Side-chain swaps in a minibinder against a bacterial tyrosine phosphatase domain

Target, a bacterial tyrosine-specific protein phosphatase domain-containing protein: MPKQRSNSEFMKKNILFYCFLLCVTLLSAQHKATLIHKDANFYKVDDLLYRSEQLVNEDKEVIKSTNIKTIINLRYFTRTGDKKIFTNKEDIHLINHPLLTWRIKAPEIAQTLKLIREQQKKGAVLVHCYHGADRTGIMVAMYRIIYHNWTINEAKQEMLQGPYGYHSVWKNLEALFTEQTVNEVRQHLGIK

Starting binder, 64 residues: MTEEDKAAILSVALDLEDEEDPEKAVKIVKKYKDELSEYFKKLNLTPEELVKEAKKILKKLKKQ

Predicted complex (target, then binder):
Amino acid sequence: MPKQRSNSEFMKKNILFYCFLLCVTLLSAQHKATLIHKDANFYKVDDLLYRSEQLVNEDKEVIKSTNIKTIINLRYFTRTGDKKIFTNKEDIHLINHPLLTWRIKAPEIAQTLKLIREQQKKGAVLVHCYHGADRTGIMVAMYRIIYHNWTINEAKQEMLQGPYGYHSVWKNLEALFTEQTVNEVRQHLGIK
Amino acid sequence: MTEEDKAAILSVALDLEDEEDPEKAVKIVKKYKDELSEYFKKLNLTPEELVKEAKKILKKLKKQ
Repeated sequence: MPKQRSNSEFMKKNILFYCFLLCVTLLSAQHKATLIHKDANFYKVDDLLYRSEQLVNEDKEVIKSTNIKTIINLRYFTRTGDKKIFTNKEDIHLINHPLLTWRIKAPEIAQTLKLIREQQKKGAVLVHCYHGADRTGIMVAMYRIIYHNWTINEAKQEMLQGPYGYHSVWKNLEALFTEQTVNEVRQHLGIK
Repeated sequence: MTEEDKAAILSVALDLEDEEDPEKAVKIVKKYKDELSEYFKKLNLTPEELVKEAKKILKKLKKQ
């Protein structure tokens, strides 16, 4: 004869399993970046970090609706474009931190993350390049690993498979997703 | 042309994708010539040739 307590224990196990599944799905939703404005490839990564493509003048209104106080431009050949959009009246700090995509290694990642974290003391930070996918993508991926404790594979998949438009030609960026690179970035940042 | 050379040219192409005027693109590349002097020597290209090659590569990339 089946045990009556077995049926009761089965119902409790199923409820606990469904609660676990709900928690896992809620955690997944909390981790993903939130779409703010599709035309600018503009996403909220967390309360203090946003990512986008190169902004245009019509994006000013969306930026006003945020707590962004610093915009970090990663473009090497177009360093002053944000100044054409944001004037002194927006009270937004404009920084160019120029990167060559094929030359990004652990020191460039650490320098970028250090800059992001320093500026986050003033308010939220927007990091961008031209497409918001490649240079921006590797910096957000490493930010996820170091500050959100994402696995290397989770962060890699966000860059490669996310909605941001990553260009698969950058094999050097894909090769950075190793424990060695992450440890080197931590060393440059002075953290464990 | 090595894979590193192609990557350098593609980086120029993607970073200057929104500059449609070739003469303005050349001026921008020339502005950073000293910082990139080793790449110009290695590529054996003038700034004008680099912009031309960058636009060709970008066009191929967009065709998929």

The target site consisted mostly of loops, bearing Arg75 to Arg79, Leu99 to Arg103, Tyr130, His131, His167, Val169 and Trp170, with Arg135 and Asn172 on helices. The binder met it with helices 1 and 2 and the loop between them. All structures and binding outcomes here were computed, not measured. Each variant was made from and compared with the reference, the best design up to that point.

The first variant combined Leu10→Met, Ser11→Phe and Tyr32→Ile. In helix 1, Leu10 had touched target Val169 and Trp170, and Ser11 target Trp102; in helix 2, Tyr32 had lain against target Tyr76, Phe77 and Arg79, hydrogen-bonding to the arginine. Predicted binding deteriorated sharply. No reliable pose emerged, and no single swap could be blamed.

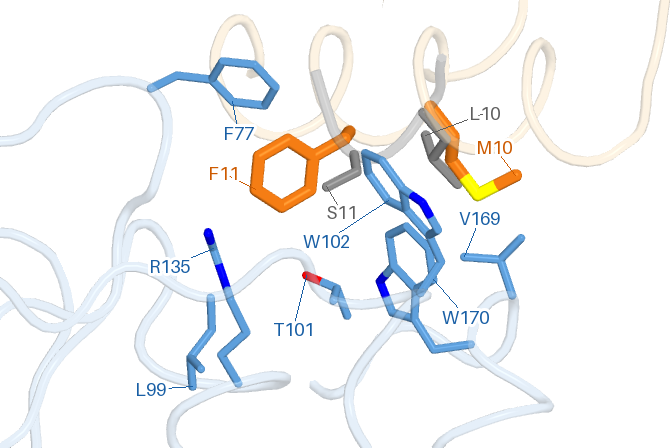
Ser11→Phe and Leu10→Met near target Trp102, Val169 and Trp170, with old side chains gray, new ones orange and target residues blue. Throughout, dashed lines are the polar contacts of just the one model drawn; the text counts only contacts that most of the models share.

Leu16→Lys replaced a helix 1 contact with target Phe77. In the model, it left the binder much worse at binding. The pose became uncertain, perhaps because a charged group suited the aromatic ring and nearby target arginines poorly.

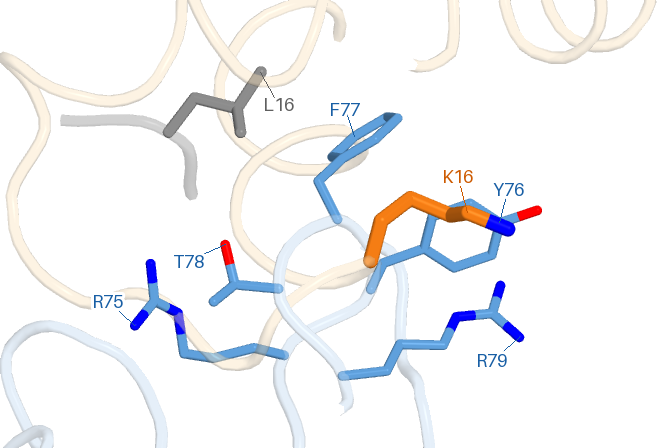
Leu16→Lys laid onto the earlier pose, near target Arg75 to Arg79.

Leu61→Ile altered a helix 3 residue that grazed target His167. Predicted binding stayed level. Isoleucine kept no consistent target contact, suggesting that the original one mattered little.

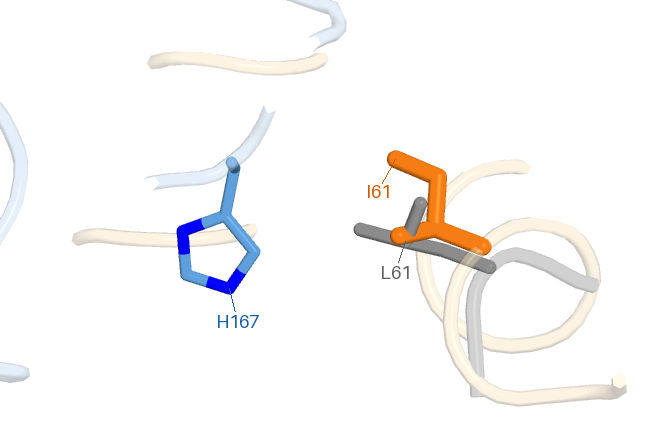
Leu61→Ile and target His167.

Glu4→Leu changed a helix 1 residue that only brushed target Trp102. Computed binding remained comparable. Leucine rested against the ring, but the added contact brought no evident benefit.

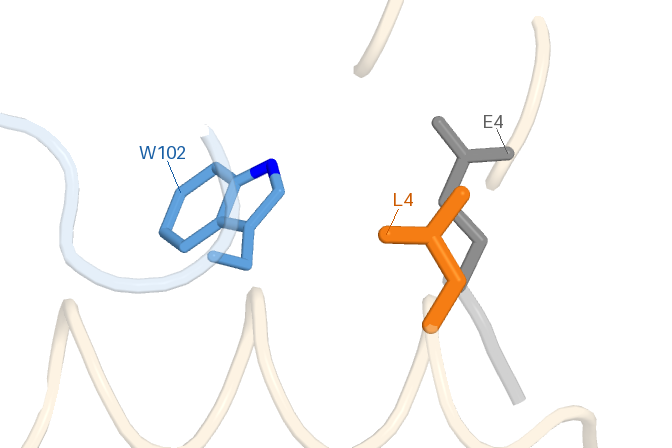
Glu4→Leu and target Trp102.

Leu10→Ala, Glu17→Lys and Asp18→Glu came together. Leu10 had touched target Val169 and Trp170. Both loop acids had touched target Tyr130, with Glu17 hydrogen-bonded to target His131 and Asp18 salt-bridged to target Arg75. The modelled binder appeared far worse at binding and had no dependable pose. Lost hydrophobic surface, charge reversal or a displaced carboxylate could each have contributed.

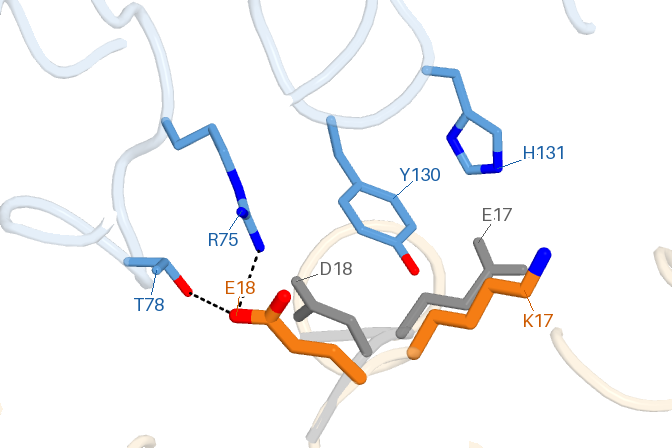
Asp18→Glu and Glu17→Lys near target Arg75, Tyr130 and His131.

Glu17→Thr alone changed the loop residue that reached target Tyr130 and His131. Predicted binding dropped. The pose was uncertain; threonine may have been too short to maintain the hydrogen bond.

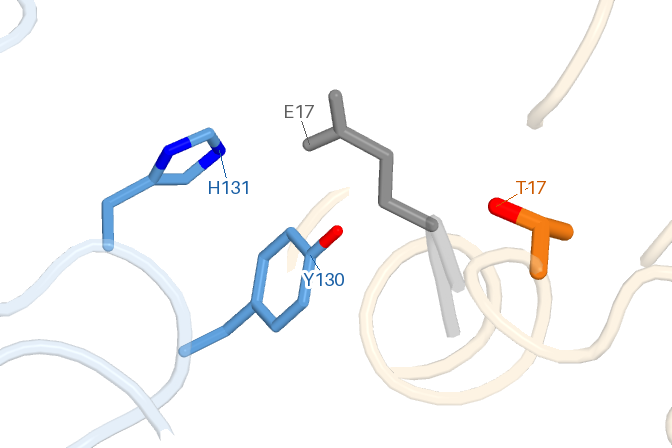
Glu17→Thr laid onto the earlier pose, near target Tyr130 and His131.

Glu4→Asn revisited the marginal contact with target Trp102. Computed binding remained comparable. Asparagine made no lasting target contact, and with the leucine result this suggested a tolerant position.

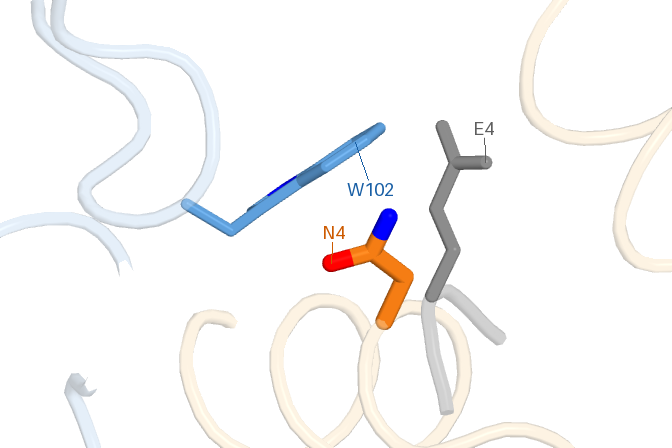
Glu4→Asn and target Trp102.

Ala8→Gln, Leu14→Lys and Glu17→His were combined. In helix 1, Ala8 had touched target Trp102, and Leu14 target His131, His167 and Trp170; Glu17 had hydrogen-bonded to that same His131. The model left this binder worse at binding, without a trustworthy pose. Placing lysine among aromatic rings was one plausible cost, though it was not isolated.

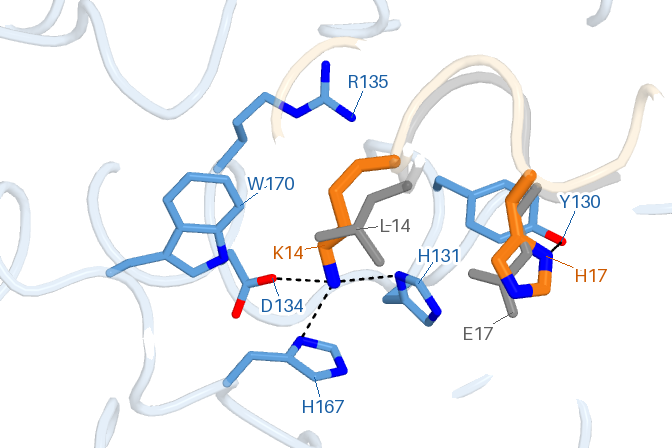
Leu14→Lys and Glu17→His near target Tyr130, His131, His167 and Trp170.

Tyr39→Phe removed the hydroxyl from a helix 2 residue lying against target Trp102. Predicted binding rose markedly, and the variant became the reference. Phenylalanine kept the contact, while binder Ser11 gained a hydrogen bond to the backbone of target Trp102. Removing the polar group may have let that loop settle more favorably against the binder.

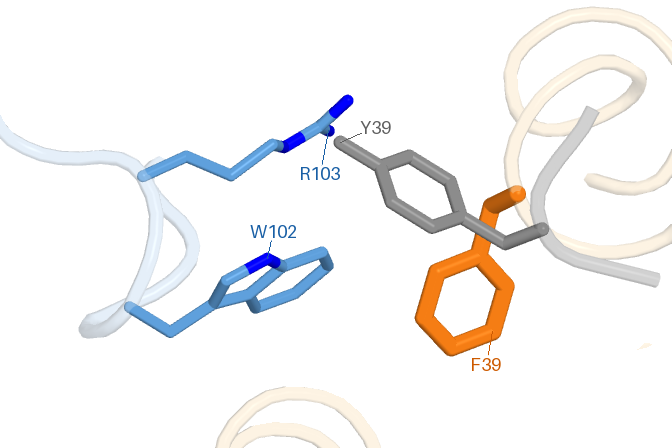
Tyr39→Phe near target Trp102 and Arg103.

Ile28→Gly removed a helix 2 side chain that rested on target Phe77. Computed binding deteriorated greatly. Glycine scarcely reached the ring, binder Ser11 lost its bond to the target Trp102 backbone, and binder Asp15 lost its packing against target Arg135. A cavity beside the ring and a less stable helix were both plausible causes.

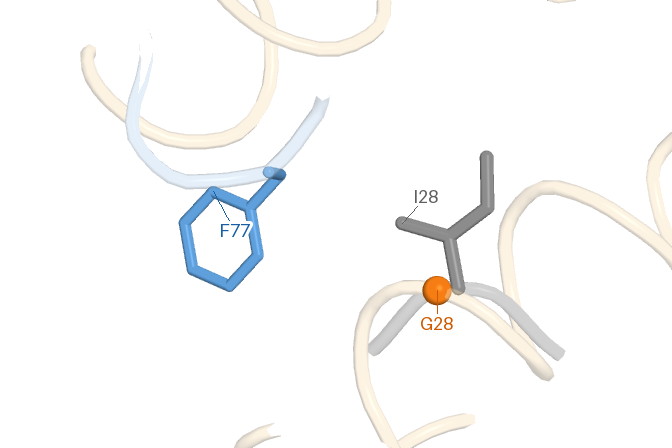
Ile28→Gly and target Phe77.

Ser11→Ala changed a residue that, in the reference, touched target Trp102 and hydrogen-bonded to the backbone of target Thr101 and Trp102. The modelled binder appeared much worse at binding. The pose shifted: Ala11 met target Trp170, binder Asp15 engaged target Thr101 and Trp102, and binder Ala8, Leu10 and Val12 lost their respective contacts with target Trp102, Trp170 and Phe77. The hydroxyl had probably held helix 1 in register.

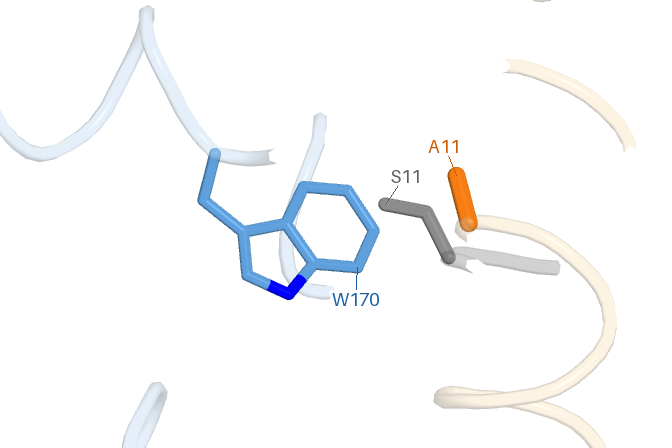
Ser11→Ala and target Trp170, with the old binder laid onto the new pose.

Ser11→Met, Glu17→Tyr and Asp18→Ile replaced the polar partners of the target Thr101 and Trp102 backbone, His131 and Arg75, respectively. Predicted binding dropped steeply. No credible pose was found, consistent with the loss of polar anchors, although the swaps could not be separated.

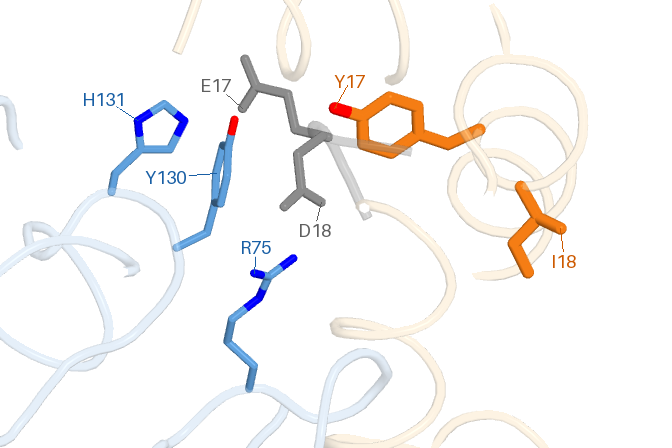
Asp18→Ile and Glu17→Tyr laid onto the earlier pose, near target Arg75, Tyr130 and His131.

Leu14→Phe enlarged a residue that touched target His167 and Trp170 in the reference. Computed binding improved, and this variant became the reference. Phenylalanine kept both contacts and also reached target His131, while binder Glu4 settled against target Trp102 and binder Ser11 against target Leu100. The broader ring probably filled this aromatic patch better.

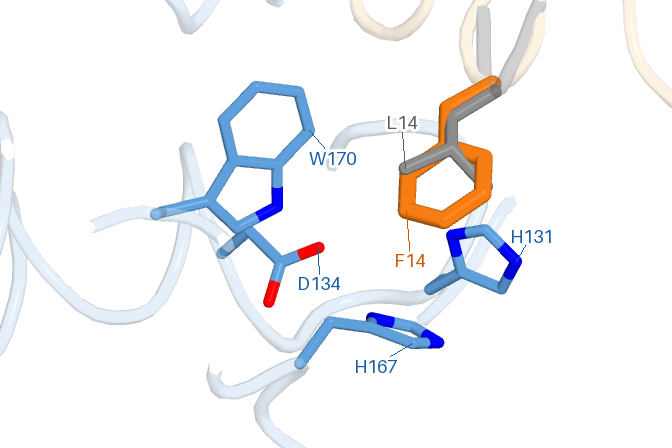
Leu14→Phe near target His131, His167 and Trp170.

Glu4→Tyr, Glu17→Gln and Leu36→Tyr came together. Glu4 had touched target Trp102, Glu17 target Tyr130 and His131, and Leu36, in helix 2, target Tyr76 and Phe77. The model left the binder far worse at binding. Tyr4 only skimmed target Trp102 and Arg103, Gln17 kept the glutamate's contacts, and Tyr36 retained target Tyr76 but exchanged Phe77 for Leu100. Binder Ala7 gained contact with target Trp102, while binder Ala8 lost it and Ser11 lost its bond to that residue's backbone. Added bulk may have disturbed the fit, but no swap was tested alone.

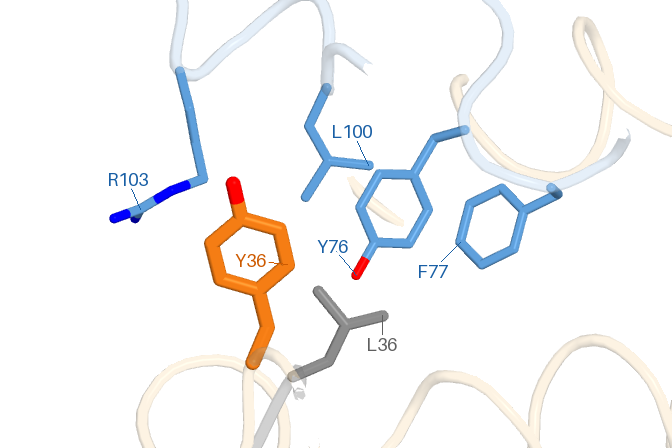
Leu36→Tyr near target Tyr76, Phe77, Leu100 and Arg103.

Ala7→Leu, Ala13→Gly and Phe39→Met were combined. In helix 1, Ala7 had grazed target Trp102 and Trp170, and Ala13 had no regular target contact; Phe39 had lain against target Trp102. Predicted binding rose, and all three swaps entered the reference. Leu7 nestled against target Trp170 and Asn172, Gly13 stayed off the interface, and Met39 kept the tryptophan contact. The leucine's extra reach was a possible explanation, though the gain belonged to the set.

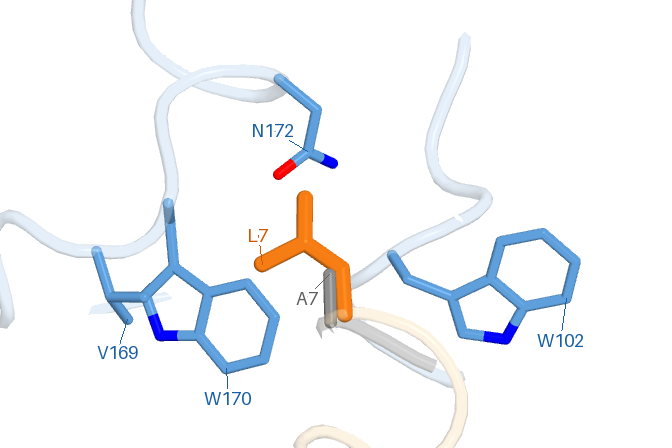
Ala7→Leu near target Trp102, Val169, Trp170 and Asn172.

Val29→Ile enlarged a helix 2 residue touching target Phe77. Computed binding remained comparable, and the reference was kept. Isoleucine preserved the contact, while binder Phe14 lost touch with target His131. The extra carbon apparently offered no net advantage.

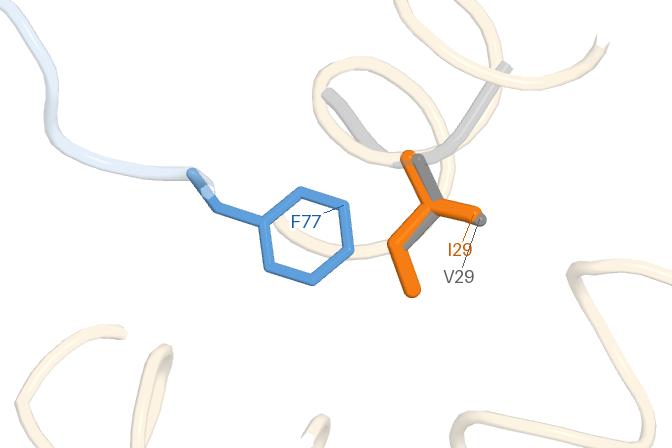
Val29→Ile and target Phe77.

Ile28→Val shortened another residue resting on target Phe77. The modelled binder appeared no better or worse at binding, so isoleucine was kept. Valine still met the ring, suggesting that it supplied the hydrophobic surface that glycine had lacked.

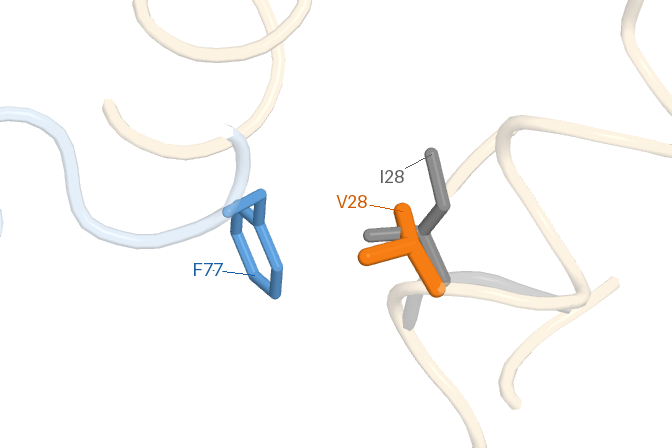
Ile28→Val and target Phe77.

The best design overall carried Ala7→Leu, Ala13→Gly, Leu14→Phe and Tyr39→Met, the last by way of phenylalanine. It had a confidently modelled interface and was predicted to bind far better than the starting binder.

Final binder: MTEEDKLAILSVGFDLEDEEDPEKAVKIVKKYKDELSEMFKKLNLTPEELVKEAKKILKKLKKQ

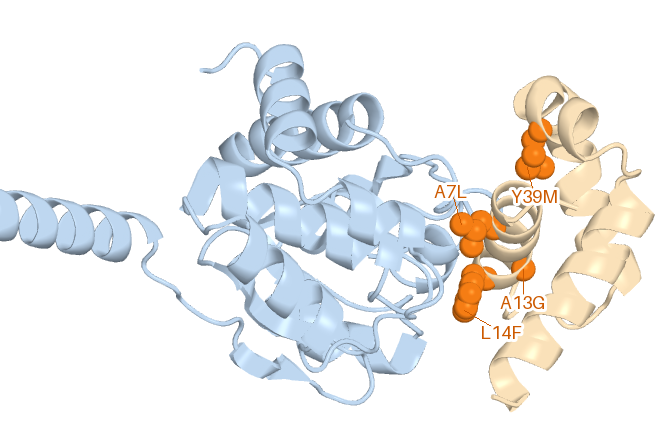
The final complex, with the target pale blue, the binder pale orange and side chains that differ from the start as orange spheres.

The predictions favored hydrophobic cover for the target's aromatic residues. Target Phe77 was enclosed by binder Val12, Leu16, Ile28, Val29, Tyr32 and Leu36; valine or isoleucine served at 28 and 29, whereas lysine at 16 and glycine at 28 were strongly disfavored. Beside target Trp102, binder position 39 did better with phenylalanine than tyrosine, and methionine was accommodated in combination. Around target Trp170, the favored design placed phenylalanine at 14, with leucines at 7 and 10.

The predictions also favored keeping the polar anchors: binder Ser11 for the target Trp102 backbone, and the long Glu17 for target His131, with alanine and threonine, respectively, to be avoided. Binder Asp15, Asp18 and Glu35 formed modelled salt bridges with target Arg135, Arg75 and Arg79, respectively, although none was swapped alone. Single swaps at the peripheral binder positions 4 and 61 made little predicted difference.